Our target was the pyrin domain of NACHT, LRR and PYD domains-containing protein 9, from Bos taurus.

Target sequence: MAESFFSDFGLLWYLEELKKEEFWKFKELLKQEPLKLKLKPIPWTELKKASRENVSKLLSKHYPGKLAWDVTLNLFLQISRDDLWRKARNEIRQ

Starting antibody Fv, numbered sequentially along each chain: VH: QVQLQQSGPRLVRPSQTLSLTCAISGDSVSNSNVYWSWIRQSPSRGLEWLGRTNYFYRWYNDYAVSVKSRITVNPDTSRNQFTLQLNSVTPEDTALYYCARDKSNIVRGITRFDYWGQGTLVTVSS VL: QSALTQPASVSGSPGQSITISCTGTSSDVGRGNFVSWYQQHPDKAPKVLLYEVSKRPSGVSSRFSGSKSGNTASLTISGLQAEDQADYHCSSSASPKTIVFGGGTKLTVL

In silico complex, binder last:
């Protein structure tokens, strides 16, 4: 699958739509939720003080291509941002 | 088939608000698969993207950093149109303003402007 | 002070091929397949020619082609025709919420 299919700009756009509290919870859930997908979690030491831009880059680095979106979409559901889940899923399917 | 028809004043005084309207036929301003953008053109700066709106269960807006403190893009579903509001204008805001349908995909980071309005030349002068 | 650099003008004769460049940075043109190209005739709105570097919308002649190498995208017009005389603009995503354009290139067909 071509890497140019997805852009880390997209991840950052969506992370910028989270409120401060939602973004913190998103980072907290990154400790464990990748394990449910049999993926190695990003170390908390890298995430704890990471900005939204840093997190988007970490997601792309650790979870190439569509995998970063699979993780991100699952987290949107966990933080009750179903609106972002639906919007991103619609664009992935396009 | 899709047509964008612009309207609004052609002369605006410095410090006032520039307001333009883009009426849509052949599509809906609330079409969730497209965005609706404003773009302007001047001899000194060429084409310059200003901002956009998109409906997907709610309204989303993106604004260019250069105008973010002064710009609002407002959709109007009852009239099937969207407006540009640019506050506190200066002569540097003199330009030919276009509305455009924006086939952006945020996840993929791509865009294209496939239908454009006819353009409105706005002069900001005393 | 456009964000992307294009030559101010290019000329060619009917039947020739010409190329117009669009140079950005590793943060925009070089970051992904973000480049689109627009043709603009005098007193007309721009019309999209290419998107995602090289894809042509329905109805655009195969004489228009696009490519990218590093931070520079190129529009090539083969079999140049009189009606190709126009301004040509490139664009690219530059951040999640920012789209930038080149300064434009005036193509003259001699």
């Amino acid at each position: 699958m071509a890497e140019s299919f997805f852009s880390d700009f997209g991840l950052l756009w969506y992370l910028e739509e989270l409120k401060k509290e939602e973004f913190w919870k998103f980072k907290e859930l990154l400790k464990q939720e990748p394990l449910k997908l049999k993926l190695k979690p990003i170390p908390w030491t890298e995430l704890k003080k990471a900005s939204r831009e840093n997190v988007s880059k970490l997601l792309s680095k650790h979870y190439p291509g569509k995998l970063a979106w699979d993780v991100t979409l699952n987290l949107f559901l966990q933080i009750s941002r179903d609106d972002l889940w639906r919007k991103a899923r619609n664009e992935i399917r396009q | 088939q899709v047509q964008l028809q612009q309207s609004g004043p052609r002369l605006v005084r410095p410090s006032q608000t520039l307001s333009l309207t883009c009426a849509i036929s052949g599509d809906s301003v609330s079409n969730s698969n497209v965005y609706w953008s404003w773009i302007r053109q001047s001899p000194s700066r060429g084409l310059e993207w200003l901002g956009r709106t998109n409906y997907f269960y709610r309204w989303y807006n993106d604004y260019a950093v250069s105008v973010k403190s002064r710009i609002t893009v407002n959709p109007d579903t009852s009239r099937n149109q969207f407006t540009l509001q640019l506050n506190s204008v200066t002569p540097e805001d003199t330009a030919l303003y276009y509305c455009a349908r924006d086939k952006s995909n945020i996840v993929r980071g791509i865009t294209r402007f496939d239908y454009w309005g006819q353009g409105t030349l706005v002069t900001v002068s005393s | 002070q456009s964000a992307l650099t294009q030559p101010a003008s290019v000329s060619g004769s009917p039947g020739q091929s010409i190329t117009i460049s669009c140079t950005g940075t590793s943060s925009d043109v070089g970051r992904g397949n973000f480049v689109s190209w627009y043709q603009q005739h005098p007193d007309k709105a721009p019309k999209v020619l290419l998107y995602e570097v090289s894809k042509r919308p329905s109805g655009v002649s195969s004489r228009f082609s696009g490519s990218k190498s590093g931070n520079t995208a190129s529009l090539t017009i083969s079999g140049l025709q009189a009606e190709d005389q126009a301004d040509y603009h490139c664009s690219s995503s530059a951040s999640p919420k920012t789209i930038v354009f080149g300064g434009g290139t005036k193509l003259t067909v001699l």

Every structure and binding outcome here was computed, and nothing was measured.

## Round 1: Three loops

We began with serine in place of heavy-chain Asn33, aspartate in place of heavy-chain Tyr60, and lysine in place of light-chain Arg31. On the target, the asparagine had hydrogen-bonded to Asn90 and Gln94, the tyrosine had rested against Trp13 and Lys87, and the arginine had paired with Asp8 and touched Phe9.

With these mutations, the binder was predicted to bind about as before, so the baseline stood. The pose shifted and the aspartate formed a salt bridge with target Lys87, while the serine and lysine made only glancing contact. Gains and losses may have cancelled.

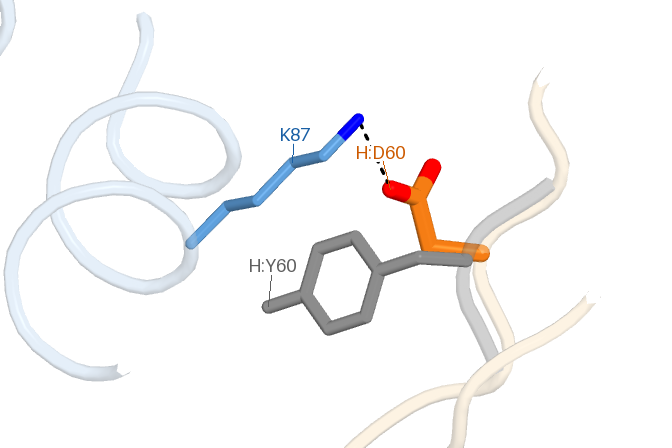
Aspartate (orange) in place of heavy-chain Tyr60 (gray) is shown by target Lys87 (blue), with the old binder overlaid on the new pose. Only one of the repeated predictions is pictured each time, with dashes for its possible hydrogen bonds; only those that persist from model to model count as bonds in the text.

## Round 2: CDR-H3 and CDR-L1

Next came lysine in place of heavy-chain Asn105, tyrosine in place of heavy-chain Val107, and leucine in place of light-chain Phe34. The asparagine had hydrogen-bonded to target Glu91 and Gln94. The valine had nestled among target Phe6, Trp69, Ala88, Glu91 and Ile92, and the phenylalanine against target Ser7 and Phe9.

Modeling suggested that the binder lost a great deal of affinity. The tyrosine occupied the valine's site, but heavy-chain positions 106 and 107 lost their backbone hydrogen bonds to target Glu91. A bulky ring may have displaced the loop, though no mutation was tested alone.

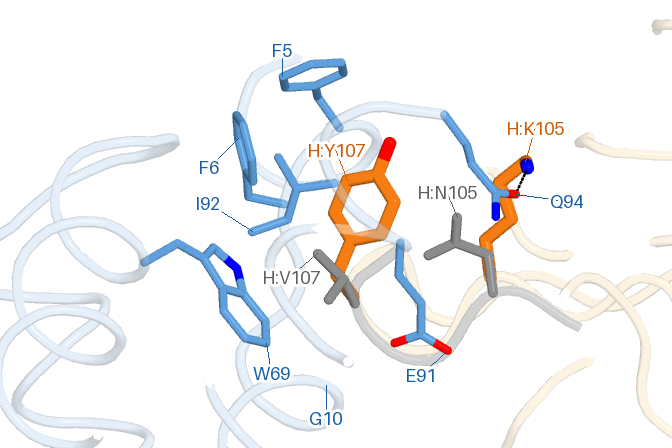
Heavy-chain tyrosine in place of Val107 and lysine in place of Asn105 appear with target Phe6, Trp69, Glu91 and Gln94.

## Round 3: Light-chain 27

Here we had phenylalanine in place of light-chain Ser27, which had only grazed target Phe9.

Essentially no effect on affinity was expected, and the serine stayed. The ring also just brushed that residue, suggesting a position too peripheral to contribute much.

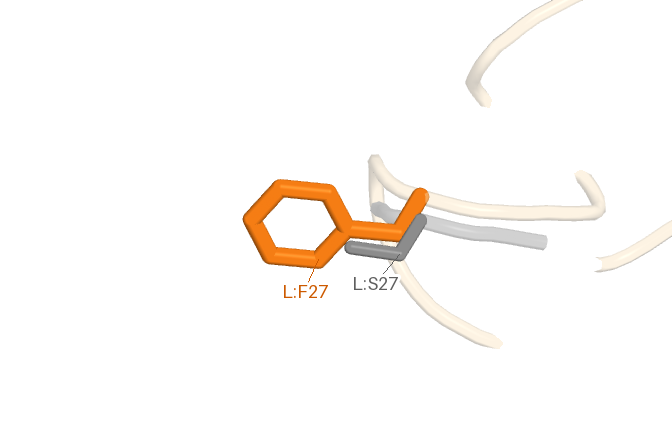
Phenylalanine in place of light-chain Ser27 appears with no target residue near enough to draw.

## Round 4: Heavy-chain 60

This round put glutamate in place of heavy-chain Tyr60, the CDR-H2 ring against target Trp13 and Lys87.

For this variant, the modeled interface bound worse. The glutamate paired with target Lys87, but gave up the ring's packing and approached target Asp83, another negative charge. Heavy-chain Tyr35 and Asn54 also lost hydrogen bonds. The salt bridge probably could not repay those costs.

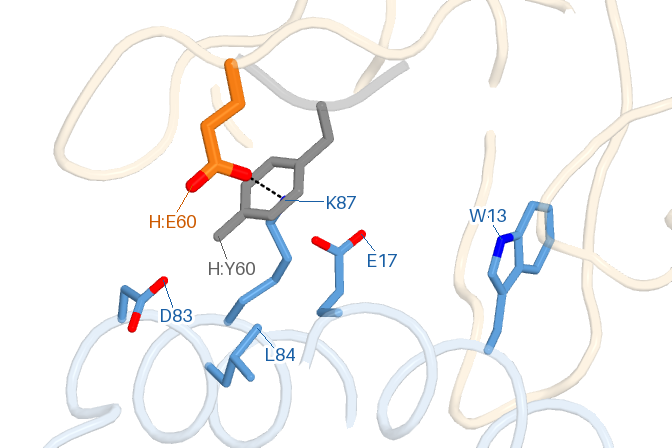
Glutamate in place of heavy-chain Tyr60 is shown with target Trp13, Asp83 and Lys87.

## Round 5: Heavy-chain 108

We then evaluated leucine in place of heavy-chain Arg108, which had leaned on target Phe5 and hydrogen-bonded to the target backbone at Ile92 and Gln94.

This binder was predicted to bind more weakly than the baseline. Leucine found target Met1 and Phe6, but its side chain cannot donate hydrogen bonds, which likely cost CDR-H3 an anchor.

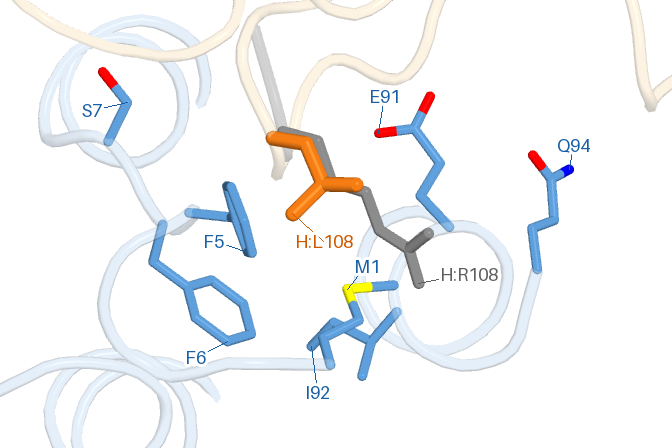
Leucine in place of heavy-chain Arg108 appears among target Met1, Phe5, Phe6, Ile92 and Gln94.

## Round 6: Heavy-chain 56

Next was tyrosine in place of heavy-chain Phe56, whose ring had lain against target Arg86, Lys87 and Asn90.

With that added hydroxyl, the binder was expected to bind less avidly. The ring kept the same neighbors, so its own contacts did not explain the result, although heavy-chain Asn33 and Asn54 each lost a hydrogen bond.

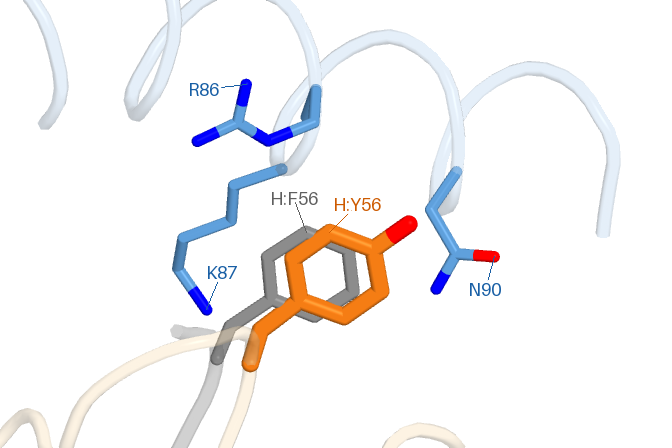
Tyrosine in place of heavy-chain Phe56 is shown beside target Arg86, Lys87 and Asn90.

## Round 7: CDR-H2 and CDR-H3

Three heavy-chain mutations came together: tryptophan in place of Phe56, aspartate in place of Tyr60, and leucine in place of Arg108. Both original rings had touched target Lys87, and the arginine had held the target's C-terminal backbone.

Modeling suggested that affinity fell sharply. The tryptophan hydrogen-bonded to the backbone of target Asp83, but the aspartate sat near target Glu17, and the leucine kept only the contact with target Phe5. Charge repulsion may have compounded the lost arginine anchor.

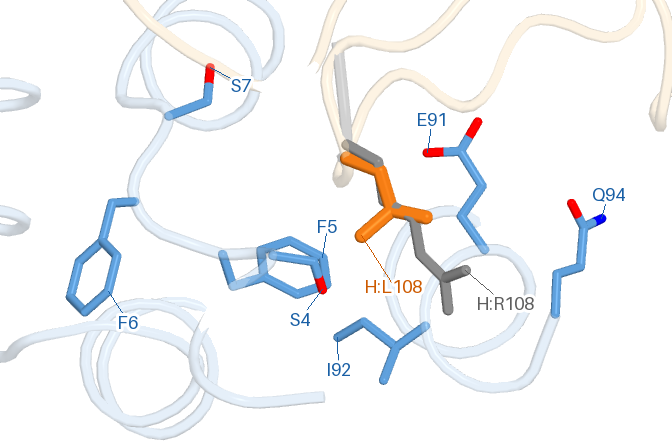
Leucine in place of heavy-chain Arg108 appears with target Phe5, Ile92 and Gln94.

## Round 8: Heavy-chain 57

Then came glutamate in place of heavy-chain Tyr57, which had rested against target Arg86.

The predicted effect on affinity was beneficial, and this became the baseline. Glutamate kept that contact and added a salt bridge to the same arginine. Nothing else changed, so charge complementarity was the likely reason.

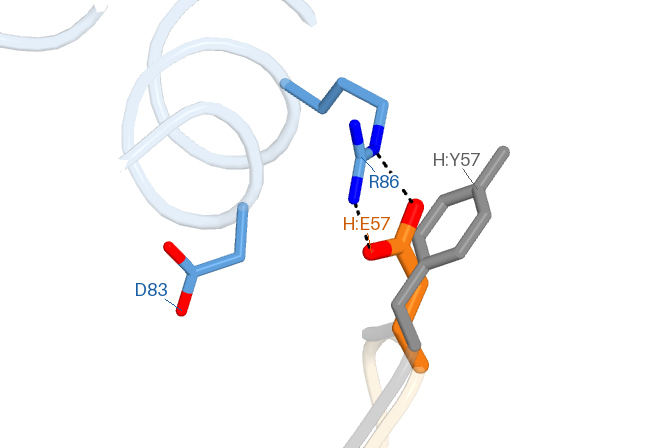
Glutamate in place of heavy-chain Tyr57 is shown with target Asp83 and Arg86.

## Round 9: Light-chain 34

In CDR-L1 we had tyrosine in place of light-chain Phe34, previously against target Ser7 and Phe9.

For this variant, the modeled interface bound slightly better, and the mutation was carried forward. The ring now met target Phe5, while light-chain Asn33 took over its former partners. That wider coverage may have narrowly outweighed the loss of two heavy-chain hydrogen bonds to target Lys87.

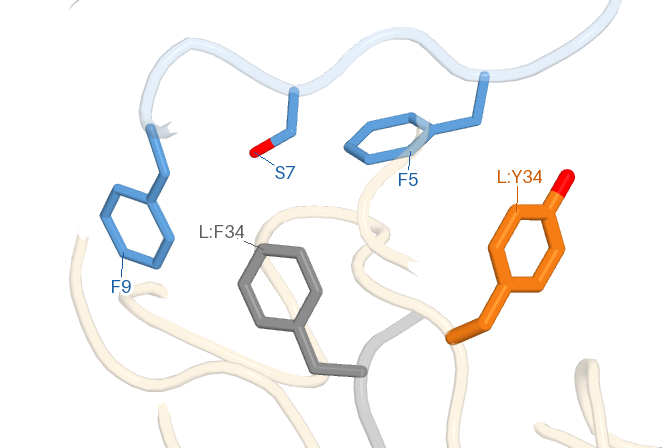
Tyrosine in place of light-chain Phe34 appears with target Phe5, Ser7 and Phe9.

## Round 10: Both chains

We evaluated serine in place of heavy-chain Asn33, aspartate in place of heavy-chain Tyr60, and alanine in place of light-chain Ser93. Their respective target partners had been Asn90 and Gln94; Trp13, Glu17 and Lys87; and Phe9.

This binder was predicted to bind about as strongly as the baseline, which was retained. In a shifted pose, the aspartate paired with target Arg86 while heavy-chain Glu57 let go of it, apparently trading one salt bridge for another. The serine kept one hydrogen bond, and the alanine scarcely reached the target.

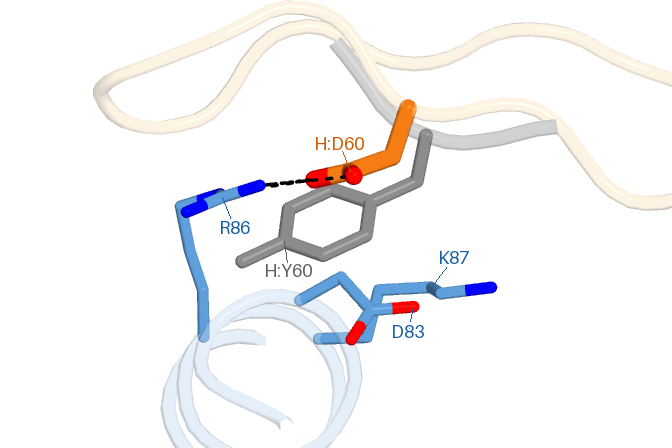
Aspartate in place of heavy-chain Tyr60 appears with target Asp83, Arg86 and Lys87, the old binder overlaid on the new pose.

## Round 11: Three leucines

This round put leucine in place of heavy-chain Arg58, heavy-chain Thr111 and light-chain Pro96. The arginine had paired with target Glu17 and Asp83 but sat near target Arg81. The threonine had no stable contact, and the proline had touched target Phe9, Leu12 and Trp13.

With these mutations, the binder was expected to bind more avidly, and all three entered the baseline. The pose shifted: heavy-chain Leu58 met target Arg86, light-chain Leu96 settled against target Tyr14, Glu17 and Lys87, and heavy-chain Leu111 remained without a steady partner. New packing and a second salt bridge from heavy-chain Glu57, to target Arg89, may have helped, but no single leucine could be credited.

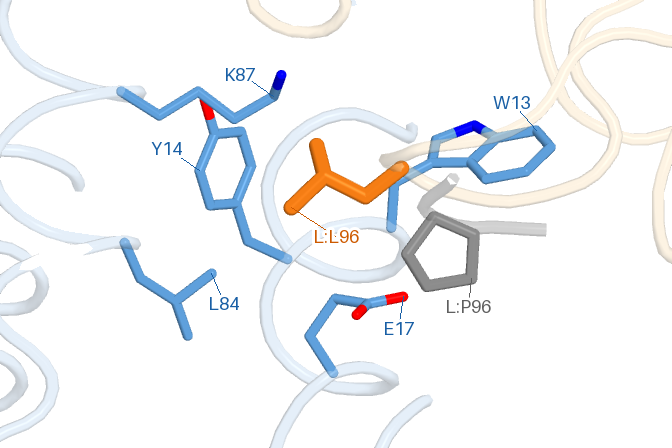
Leucine in place of light-chain Pro96 appears with target Trp13, Tyr14, Glu17 and Lys87, the old binder overlaid on the new pose.

## Round 12: CDR-H2 and CDR-L1

Next came glycine in place of heavy-chain Glu57, lysine in place of light-chain Arg31, and phenylalanine in place of light-chain Tyr34. On the target, the glutamate had bridged Arg86 and Arg89, the arginine had covered Phe9, Leu12 and Trp13, and the tyrosine had touched Trp13 and hydrogen-bonded to Ser7.

Modeling suggested that the binder lost affinity. Glycine made no lasting contact, and phenylalanine kept target Trp13 but lacked the hydrogen bond. The lysine's new salt bridge to target Glu16 apparently did not compensate.

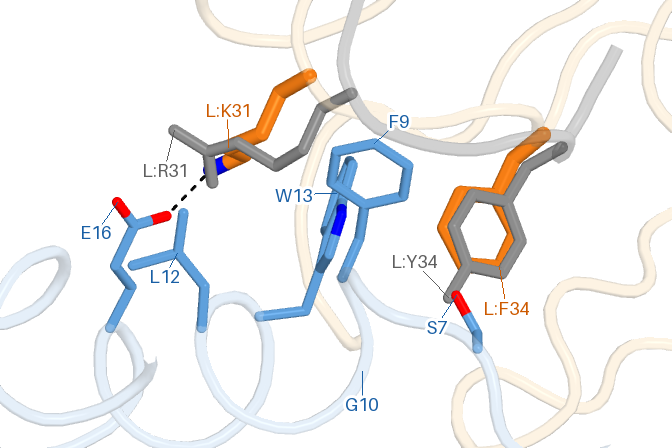
Light-chain lysine in place of Arg31 and phenylalanine in place of Tyr34 appear with target Ser7, Trp13 and Glu16.

## Round 13: Light-chain 96

In CDR-L3 we had tyrosine in place of light-chain Leu96, which had sat against target Tyr14, Glu17 and Lys87.

The computed effect on affinity was severely detrimental. Tyrosine left all three partners for target Glu16, and heavy-chain Leu58 lost contact with target Arg86. The larger, more rigid side chain probably did not fit the leucine's site.

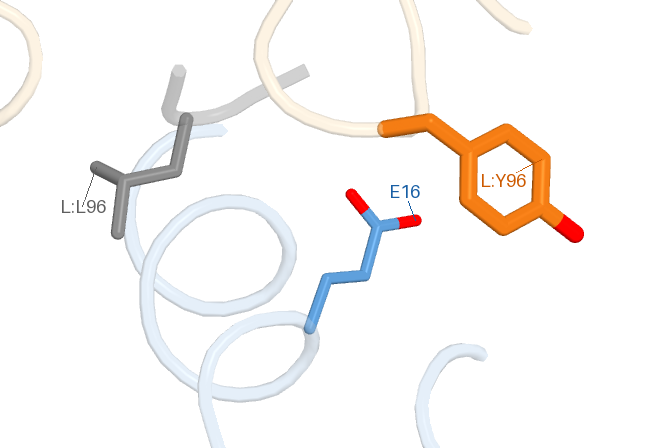
Tyrosine in place of light-chain Leu96 appears by target Glu16, the old binder overlaid on the new pose.

## Round 14: Heavy-chain 32

Then came threonine in place of heavy-chain Ser32, a CDR-H1 residue whose backbone had hydrogen-bonded to target Asn90.

For this variant, the modeled interface bound much the same, so serine stayed. Threonine kept the backbone bond and added a hydrogen bond to target Arg93, perhaps worth little in competition with water.

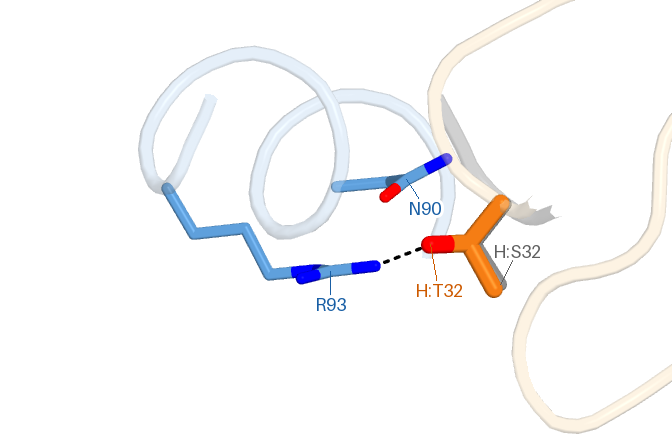
Threonine in place of heavy-chain Ser32 is shown with target Asn90 and Arg93.

## Round 15: Heavy-chain 33

We evaluated threonine in place of heavy-chain Asn33, which by then simply rested against target Gln94.

This binder was predicted to bind about as strongly as the baseline, and was not adopted. Threonine made the same contact, suggesting that either small polar residue could serve.

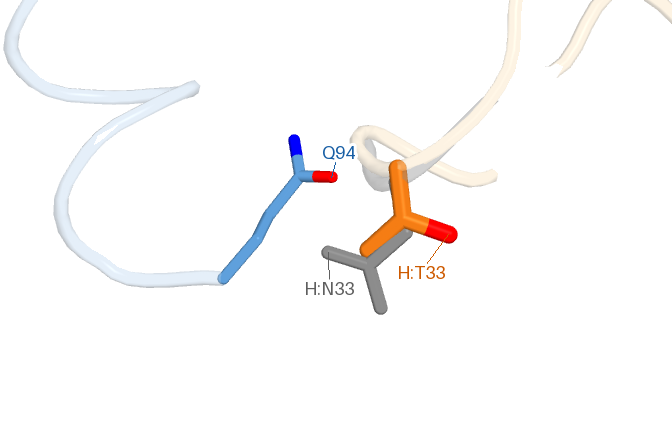
Threonine in place of heavy-chain Asn33 is shown beside target Gln94.

## What the predictions favored

The best design came from round 11 and was predicted to bind far better than the start. It carried heavy-chain Glu57, Leu58 and Leu111, with light-chain Tyr34 and Leu96.

Final sequence: VH: QVQLQQSGPRLVRPSQTLSLTCAISGDSVSNSNVYWSWIRQSPSRGLEWLGRTNYFELWYNDYAVSVKSRITVNPDTSRNQFTLQLNSVTPEDTALYYCARDKSNIVRGILRFDYWGQGTLVTVSS VL: QSALTQPASVSGSPGQSITISCTGTSSDVGRGNYVSWYQQHPDKAPKVLLYEVSKRPSGVSSRFSGSKSGNTASLTISGLQAEDQADYHCSSSASLKTIVFGGGTKLTVL

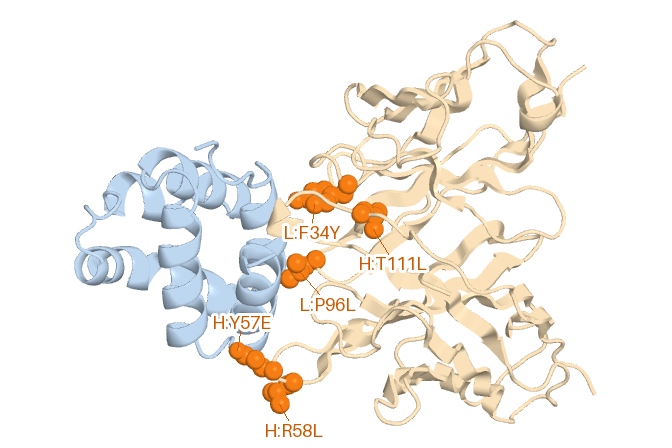
The final complex shows the target in pale blue, the binder in pale orange, and side chains changed from the start as orange spheres.

So what did this target want? The predictions favored preserving the CDR-H3 core: heavy-chain Asn105 and Ile106 hydrogen-bonding to target Glu91, compact heavy-chain Val107 in its hydrophobic site, and heavy-chain Arg108 holding the target backbone. Facing target Arg86 and Arg89, they favored phenylalanine at heavy-chain 56 and an acid at 57. In the light chain, they preferred leucine to tyrosine at 96 and, slightly, tyrosine to phenylalanine at 34. The two heavy-chain leucines were supported only as part of a trio.

They argued against bulky rings at light-chain 96 and, less certainly, heavy-chain 107, and against acids at heavy-chain 60 that ended up near the target's own acids. A new salt bridge, by itself, seemed to help most when it preserved the contacts already there.